# Replacements in a minibinder against an HD domain-containing protein

The target is an HD domain-containing protein.

Target sequence: MDKDYILKIFPEIDEIKNRDLSEGVIRAWLLGIEMGGWKEIEDIPFTLLIPTEKSLIEHTRSVTQMAMAIARVKKELNWDYIVAGGLVHDVGKLLEYEWRDGKFMKSLYGRLVRHPVSGYHLCLQAGLPLEIAHIVVAHSEEGEKVSRSPEAIVIHHCDFTDFEIEKVRV

Starting binder: SRERAEAAYEELAEAFEEELPDEFDPEAARRFFDENFDFGIFFVVGVLLRPLLSLTVQQAEDNPLWRRVAEILERHGYDLDAEF

Computed backbone of the complex, before any changes:
């Protein structure tokens, strides 16, 4: 899996105007794939909390596209932070999950370190700015104790919307 | 509870001091725990594990400190498979 593969699965990367951000998103995914030891990522579930067939990739795109729709209305939002933040918000799940004995389960890494925290570190290792890393660490329950940026608020609600809709369908 | 988190923290601090002494500052770590207890023990653990977050998933599984931290939390009643 290389840069061209990441560009294929996430066409929303082309919506990022700042090249350093779009390259950082690609690096974050490639680094997470390497650190997680993944041979393929298309079947990784977006959550283990519910019996869903929705993948990590499908969820990432859904959250990003919903956040982009909000940013088209609320033009005070930083467009690049919305798109990049959406695309990397769950990248830490590449470290949180593993394939073992014919099923997806939490890795020992993930049993101790939730994806907002590992994703924060992945983003910084990939050279993404603190504004993106903030979206990642703050998008879930870890963010309830901090002041979320406007873009982190949007990603948080889009993430929970996607999850809660899926939860009632299964 | 604060009592359960305190007891777990004492064992975690001992484990980090023994296994990662050059990366572990007992005074700073204690202060961080006291100031951030409300975020939950897993938030504190994630910060304590910071020097090891560049390990691969396989390297973490093989790391004695990762295993010891998991065992400490389980002995104190934490569910490592909980998603929240």
């Amino acid at each position: 899996m290389d840069k061209d593969y990441i560009l294929k699965i996430f066409p929303e990367i082309d919506e990022i105007k700042n090249r350093d951000l779009s390259e950082g998103v690609i690096r974050a995914w490639l680094l997470g794939i390497e650190m997680g030891g993944w041979k393929e990522i298309e079947d990784i579930p977006f959550t283990l909390l519910i019996p869903t067939e929705k993948s990590l990739i499908e969820h990432t795109r859904s959250v990003t596209q919903m956040a982009m729709a909000i940013a088209r209305v609320k033009k005070e939002l930083n467009w690049d932070y919305i798109v990049a933040g959406g695309l990397v918000h769950d990248v830490g799940k590449l470290l949180e999950y593993e394939w073992r004995d014919g099923k997806f389960m939490k890795s020992l890494y993930g049993r101790l370190v939730r994806h907002p925290v590992s994703g924060y570190h992945l983003c910084l290792q990939a050279g993404l700015p603190l504004e993106i890393a903030h979206i990642v660490v703050a998008h879930s329950e870890e963010g309830e104790k901090v002041s979320r940026s406007p873009e982190a608020i949007v990603i948080h609600h889009c993430d929970f919307t996607d999850f809660e809709i899926e939860k009632v369908r299964v | 509870s604060r009592e359960r988190a305190e007891a777990a923290y004492e064992e975690l601090a001992e484990a980090f001091e023994e296994e990662l002494p050059d990366e572990f500052d007992p005074e700073a770590a204690r202060r961080f725990f006291d100031e951030n207890f409300d975020f939950g023990i897993f938030f504190v653990v994630g910060v304590l594990l910071r020097p090891l977050l560049s390990l691969t998933v396989q390297q973490a599984e093989d790391n004695p400190l990762w295993r010891r931290v998991a065992e400490i939390l389980e002995r104190h009643g934490y569910d490592l498979d909980a998603e929240f």

Every structure and outcome here is a computed prediction, and none comes from measurement.

## 1. p.Leu55Ile

The p.Leu55Ile replacement is predicted to be neutral. Leucine and isoleucine alike only graze target Met35 and Tyr109 from this binder loop, so their different branching probably matters little. The starting design remains the parent sequence.

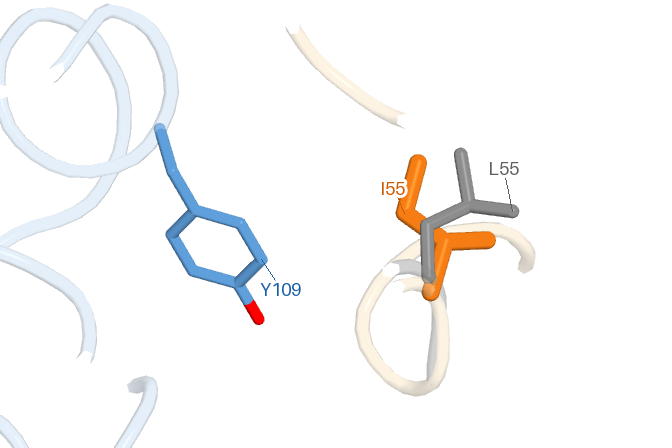
p.Leu55Ile near target Tyr109, with the old side chain gray, the new one orange and target residues blue. Dashes in these pictures mark polar contacts in a single prediction; a bond that most other predictions lack is treated as absent in the text.

## 2. p.Val57Tyr

Computed binding falls sharply with p.Val57Tyr, which is dropped. Binder Val57, in helix 4, forms a backbone-to-backbone hydrogen bond with target Met35 and nestles against target Gly36, Leu95 and Tyr109. The mutant cannot be placed reliably on the target, perhaps because the ring is too bulky for this space.

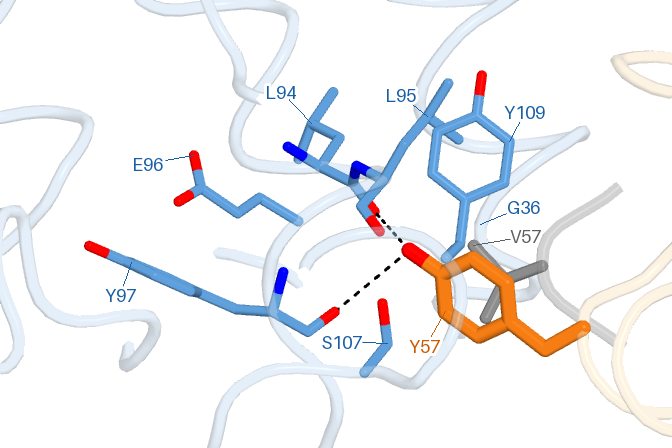
p.Val57Tyr with target Gly36, Leu95 and Tyr109.

## 3. p.Val57Pro

The p.Val57Pro mutant ranks far lower and is discarded. Proline still meets target Leu95 and Tyr109, but loses the Gly36 contact and the bond to Met35, plausibly because it has no backbone NH. Nearby hydrogen bonds to target Tyr109 and Gln125 also disappear.

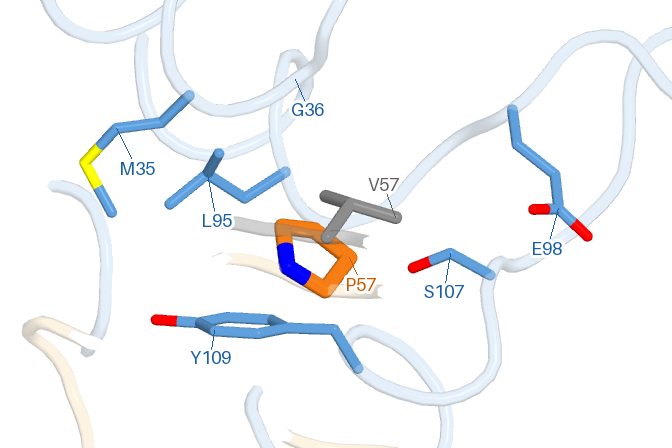
p.Val57Pro with target Met35, Gly36, Leu95 and Tyr109.

## 4. p.Leu53Phe

With p.Leu53Phe, the binder is predicted to bind more weakly, so leucine stays. Binder Leu53, in helix 3, lies against target Tyr109, Val113 and His121, and its backbone hydrogen-bonds to Tyr109. Phenylalanine reaches target Val117 but loses both interactions with Tyr109, while binder Ser54 loses its bond to target Gln125. The ring seems to shift this end of the helix.

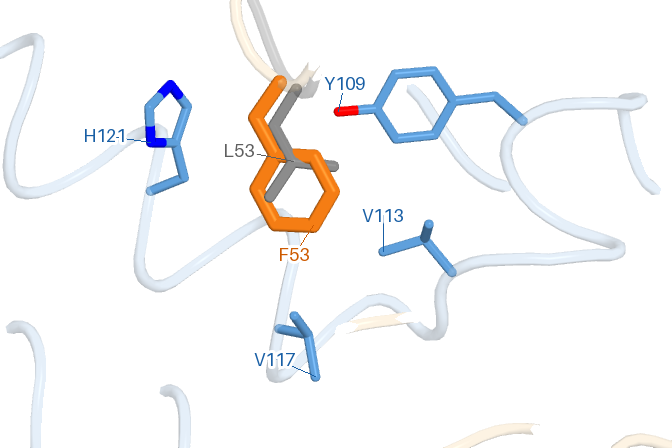
p.Leu53Phe among target Tyr109, Val113, Val117 and His121.

## 5. p.Leu53Val

The p.Leu53Val replacement is predicted to be strongly deleterious and is not kept. No dependable binding arrangement emerges. Valine is shorter and branches next to the backbone, so it may fail to fill the space leucine occupies between target Tyr109, Val113 and His121.

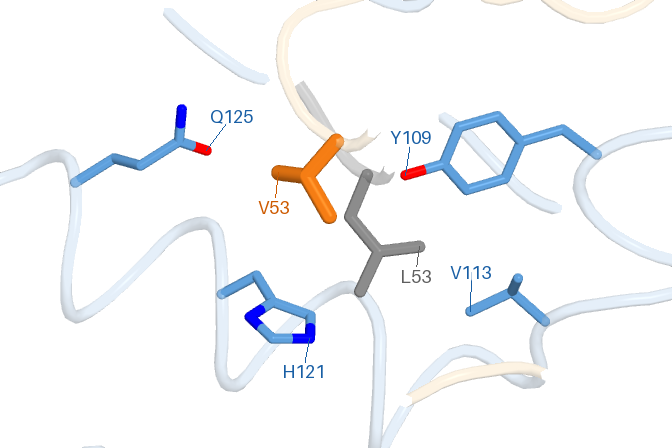
p.Leu53Val with target Tyr109, Val113, His121 and Gln125.

## 6. p.Asp38Gly

Computed binding is essentially unchanged by p.Asp38Gly, and the parent sequence stands. Binder Asp38, in helix 2, only brushes target Lys145, and glycine makes no lasting contact. Despite its complementary charge, the aspartate appears to contribute little.

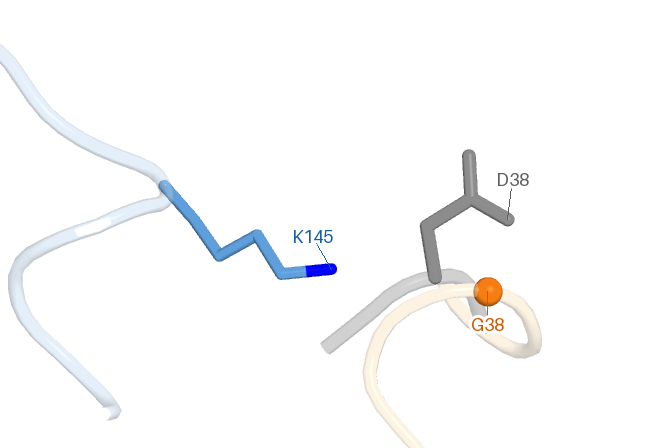
p.Asp38Gly near target Lys145.

## 7. p.Glu83Asp

The p.Glu83Asp mutant ranks level with the parent sequence and is not adopted. In the binder's C-terminal loop, aspartate trades a backbone hydrogen bond to target Arg114 for a salt bridge with it. Both acids touch target Leu49 and sit near the like-charged target Glu96, so any repulsion probably persists.

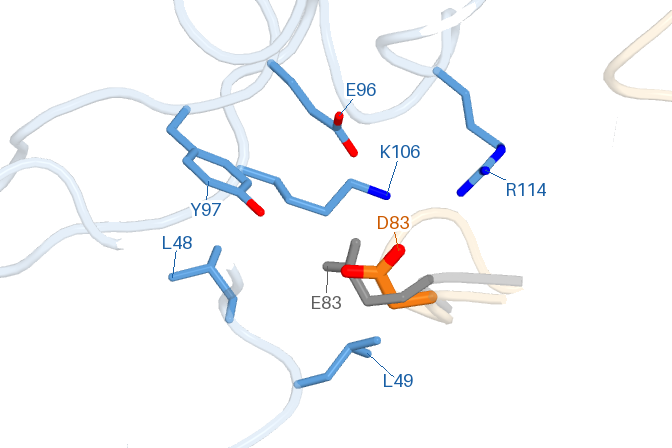
p.Glu83Asp with target Leu49, Glu96 and Arg114.

## 8. p.Val57Leu

The p.Val57Leu replacement is predicted to destabilize the complex, so valine is retained. Leucine keeps the bond to target Met35 and all of valine's packing, and also reaches target Ser107. These contacts do not explain the decline, though the tyrosine and proline results also suggest a site particular about shape.

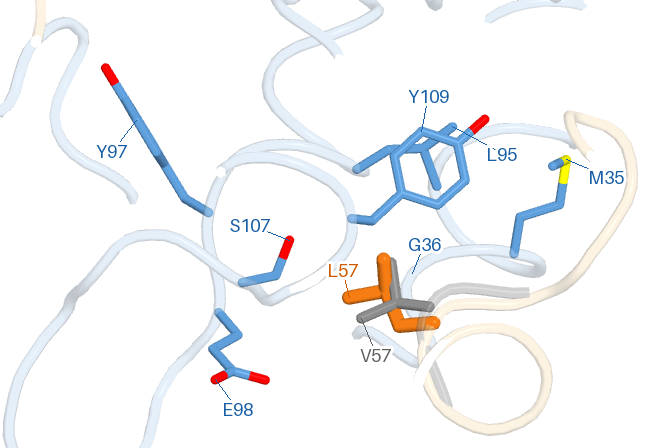
p.Val57Leu with target Met35, Gly36, Leu95, Ser107 and Tyr109.

## 9. p.Leu49Val

Computed binding goes down with p.Leu49Val, which is set aside. Binder Leu49, in helix 3, rests on target Leu112, whereas valine only skims target Val113, apparently too short to keep that hydrophobic contact. Hydrogen bonds to target Gln125 and Lys106 are lost elsewhere.

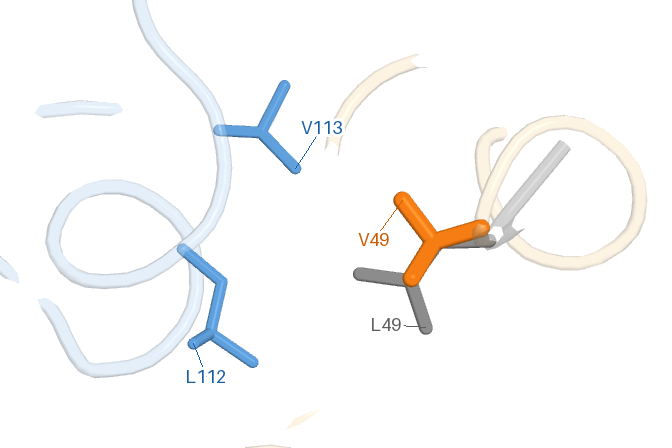
p.Leu49Val beside target Leu112 and Val113.

## 10. p.Leu80Gln

The p.Leu80Gln mutant ranks higher and becomes the parent sequence. Binder Leu80, in the C-terminal loop, lies against target Arg111 and Leu112, with a backbone hydrogen bond to target Lys106. Glutamine lies along target Arg114 instead.

The loop's other contacts shift too: binder Asp81 switches its salt bridge from target Arg111 to Lys106, binder Phe84 gains target Phe46, and binder Glu83 comes near target Glu141. The benefit may come from this repositioning as a whole.

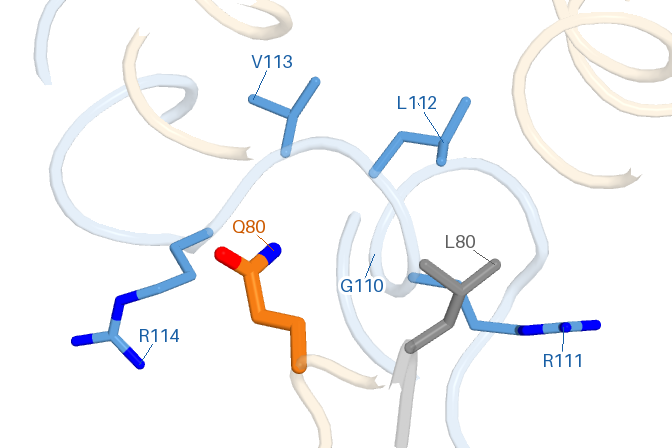
p.Leu80Gln with target Gly110, Arg111, Leu112 and Arg114.

## 11. p.Glu83Trp

Computed binding goes up with p.Glu83Trp, which joins Gln80 in the parent sequence. Tryptophan keeps the backbone hydrogen bond and packing with target Arg114, and adds contact with target Glu141 and Glu142. Removing a negative charge beside Glu141 plausibly helps. Elsewhere, binder Asn36 bonds to target Lys145 and binder Phe43 meets target Glu142, while the salt bridge to target Lys106 is lost.

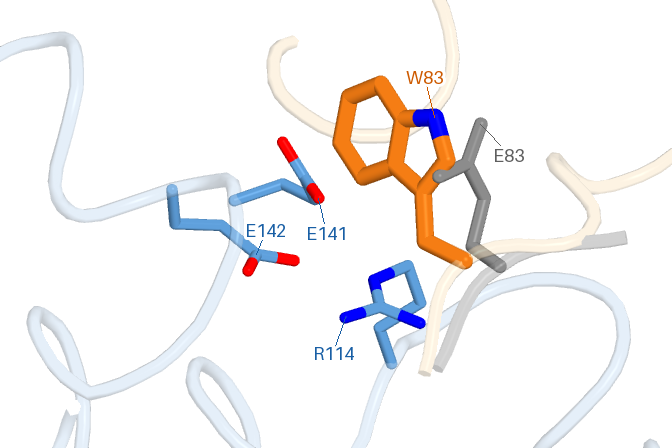
p.Glu83Trp with target Arg114, Glu141 and Glu142.

## 12. p.Arg50Ser/p.Leu53Ile/p.Arg67Lys

Together, p.Arg50Ser/p.Leu53Ile/p.Arg67Lys are predicted to be deleterious, and none is carried forward. Binder Ser50 gives up arginine's faint contact with target His121, and binder Lys67 grazes target Leu108 as arginine does. Binder Ile53 preserves leucine's contacts.

More distant hydrogen bonds vanish, from binder Asn36 to target Lys145 and from binder Gln80 to the backbone of target Gly110. No single replacement can be blamed.

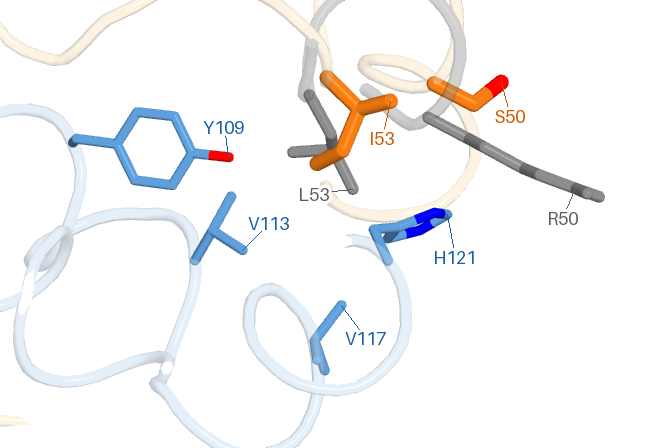
p.Leu53Ile and p.Arg50Ser with target Tyr109, Val113, Val117 and His121.

## 13. p.Asp38Asn/p.Gly46Ser/p.Trp66Phe

The p.Asp38Asn/p.Gly46Ser/p.Trp66Phe mutant is predicted to bind more tightly, and all three replacements enter the parent sequence. Binder residue 38 stays clear of the target. In helix 3, Ser46 settles against target Val113 and Val117, which glycine hardly reaches. In helix 5, Phe66 keeps tryptophan's contacts with target Leu108, Tyr109 and Leu112 but releases Val113.

Binder Ser54 also regains its hydrogen bond to target Gln125. Serine may fill a small gap and the smaller ring may ease packing, but their contributions cannot be separated.

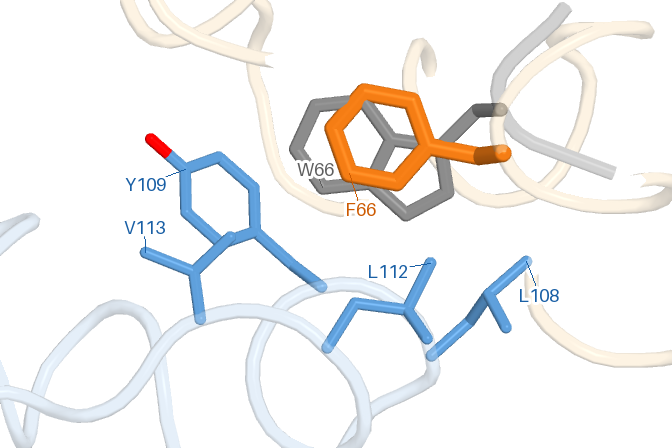
p.Trp66Phe against target Leu108, Tyr109, Leu112 and Val113.

## 14. p.Glu61Met

The p.Glu61Met replacement is predicted to destabilize the complex severely and is dropped. Binder Glu61, in helix 4, forms a salt bridge with target Arg100, despite lying near target Glu98. The mutant has no trustworthy placement, which suggests that this ion pair, unavailable to methionine, outweighs the neighboring repulsion.

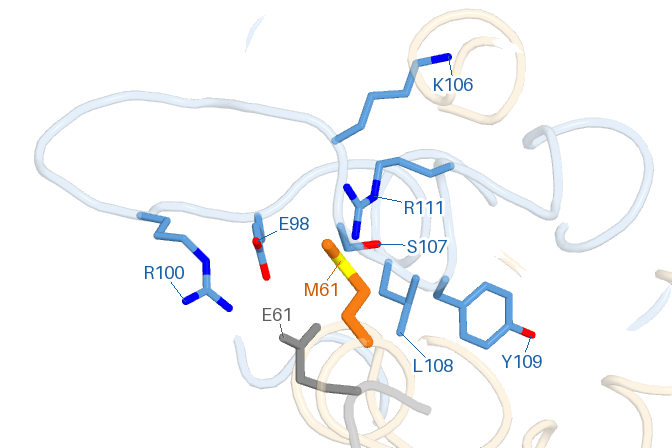
p.Glu61Met laid onto the parent sequence's pose, near target Glu98, Arg100 and Lys106.

## 15. p.Gln80Ile

The p.Gln80Ile mutant ranks lower, so glutamine stays. In the current parent sequence, Gln80 hydrogen-bonds to the backbone of target Gly110 and Arg111 and lies along target Arg114. Isoleucine only leans on Arg111, and binder Trp83 loses its bond to Arg114 and its contact with target Glu141. A restored salt bridge from binder Asp81 to target Arg111 does not compensate. Like leucine, isoleucine lacks the amide that seems to position this loop.

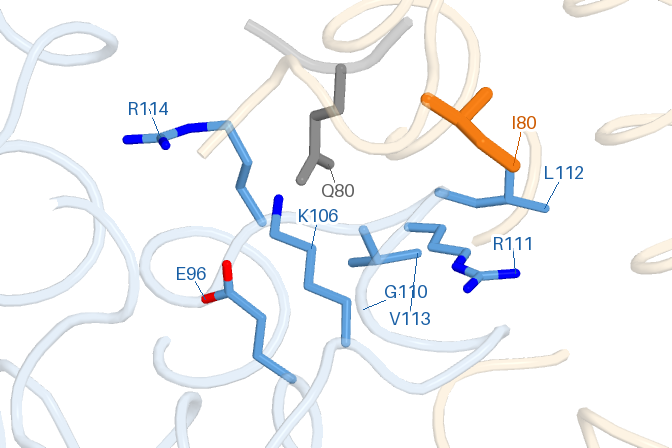
p.Gln80Ile with target Gly110, Arg111 and Arg114.

## 16. p.Trp83Tyr

The p.Trp83Tyr replacement is predicted to be neutral, and tryptophan is retained. Tyrosine keeps the backbone hydrogen bond to target Arg114 but loses the packing against it and against target Glu141 and Glu142. Tryptophan's earlier gain may therefore owe more to removing the acid than to those extra contacts.

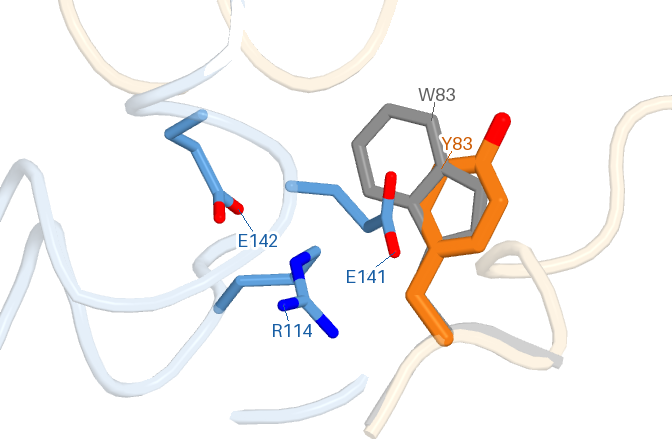
p.Trp83Tyr with target Arg114, Glu141 and Glu142.

## 17. p.Phe42Leu

Computed binding holds steady with p.Phe42Leu, leaving the parent sequence unchanged. From binder helix 3, both side chains rest on target Leu112, so this hydrophobic contact apparently needs no aromatic ring.

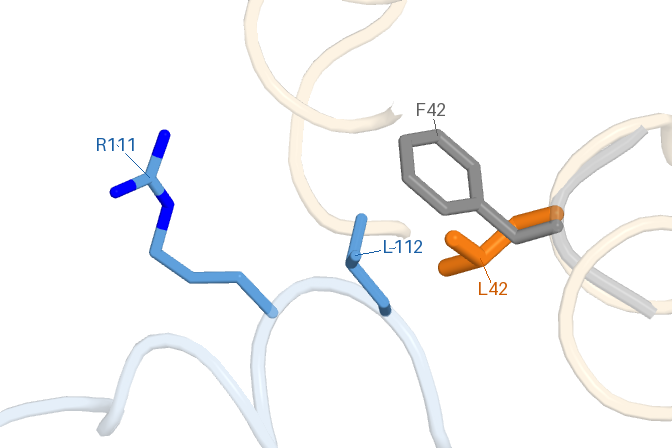
p.Phe42Leu beside target Arg111 and Leu112.

## The final design

The best design carries p.Asp38Asn/p.Gly46Ser/p.Trp66Phe/p.Leu80Gln/p.Glu83Trp. It ranks far higher than the start, and its interface is predicted with confidence.

Final binder: SRERAEAAYEELAEAFEEELPDEFDPEAARRFFDENFNFGIFFVVSVLLRPLLSLTVQQAEDNPLFRRVAEILERHGYDQDAWF

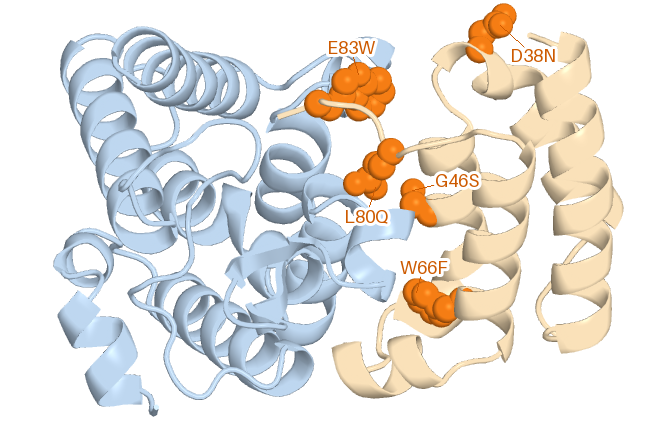
The final complex, with the target pale blue, the binder pale orange and side chains that differ from the start as orange spheres.

## What the predictions favor

The predictions favor a closely fitted hydrophobic core around target Tyr109, Leu112 and Val113. Binder Leu49, Leu53 and Val57 outperform every single replacement tried at their positions, with the latter two also making backbone hydrogen bonds to target Tyr109 and Met35. Binder position 42 accepts phenylalanine or leucine, while Ser46 and Phe66 are supported only as a set with Asn38.

At the polar edges, the predictions favor binder Glu61 opposite target Arg100, a hydrogen-bonding glutamine at binder position 80, and an uncharged aromatic at 83 near target Glu141. In the final model, the neighboring binder Phe84 sits on a largely hydrophobic patch including target Phe46, Leu49, Phe160 and Phe163, though it is never varied.

The changes to avoid are shortening binder Leu49 or Leu53, adding bulk at 53 or 57, putting proline at 57, and swapping Glu61 or Gln80 for a hydrophobic side chain.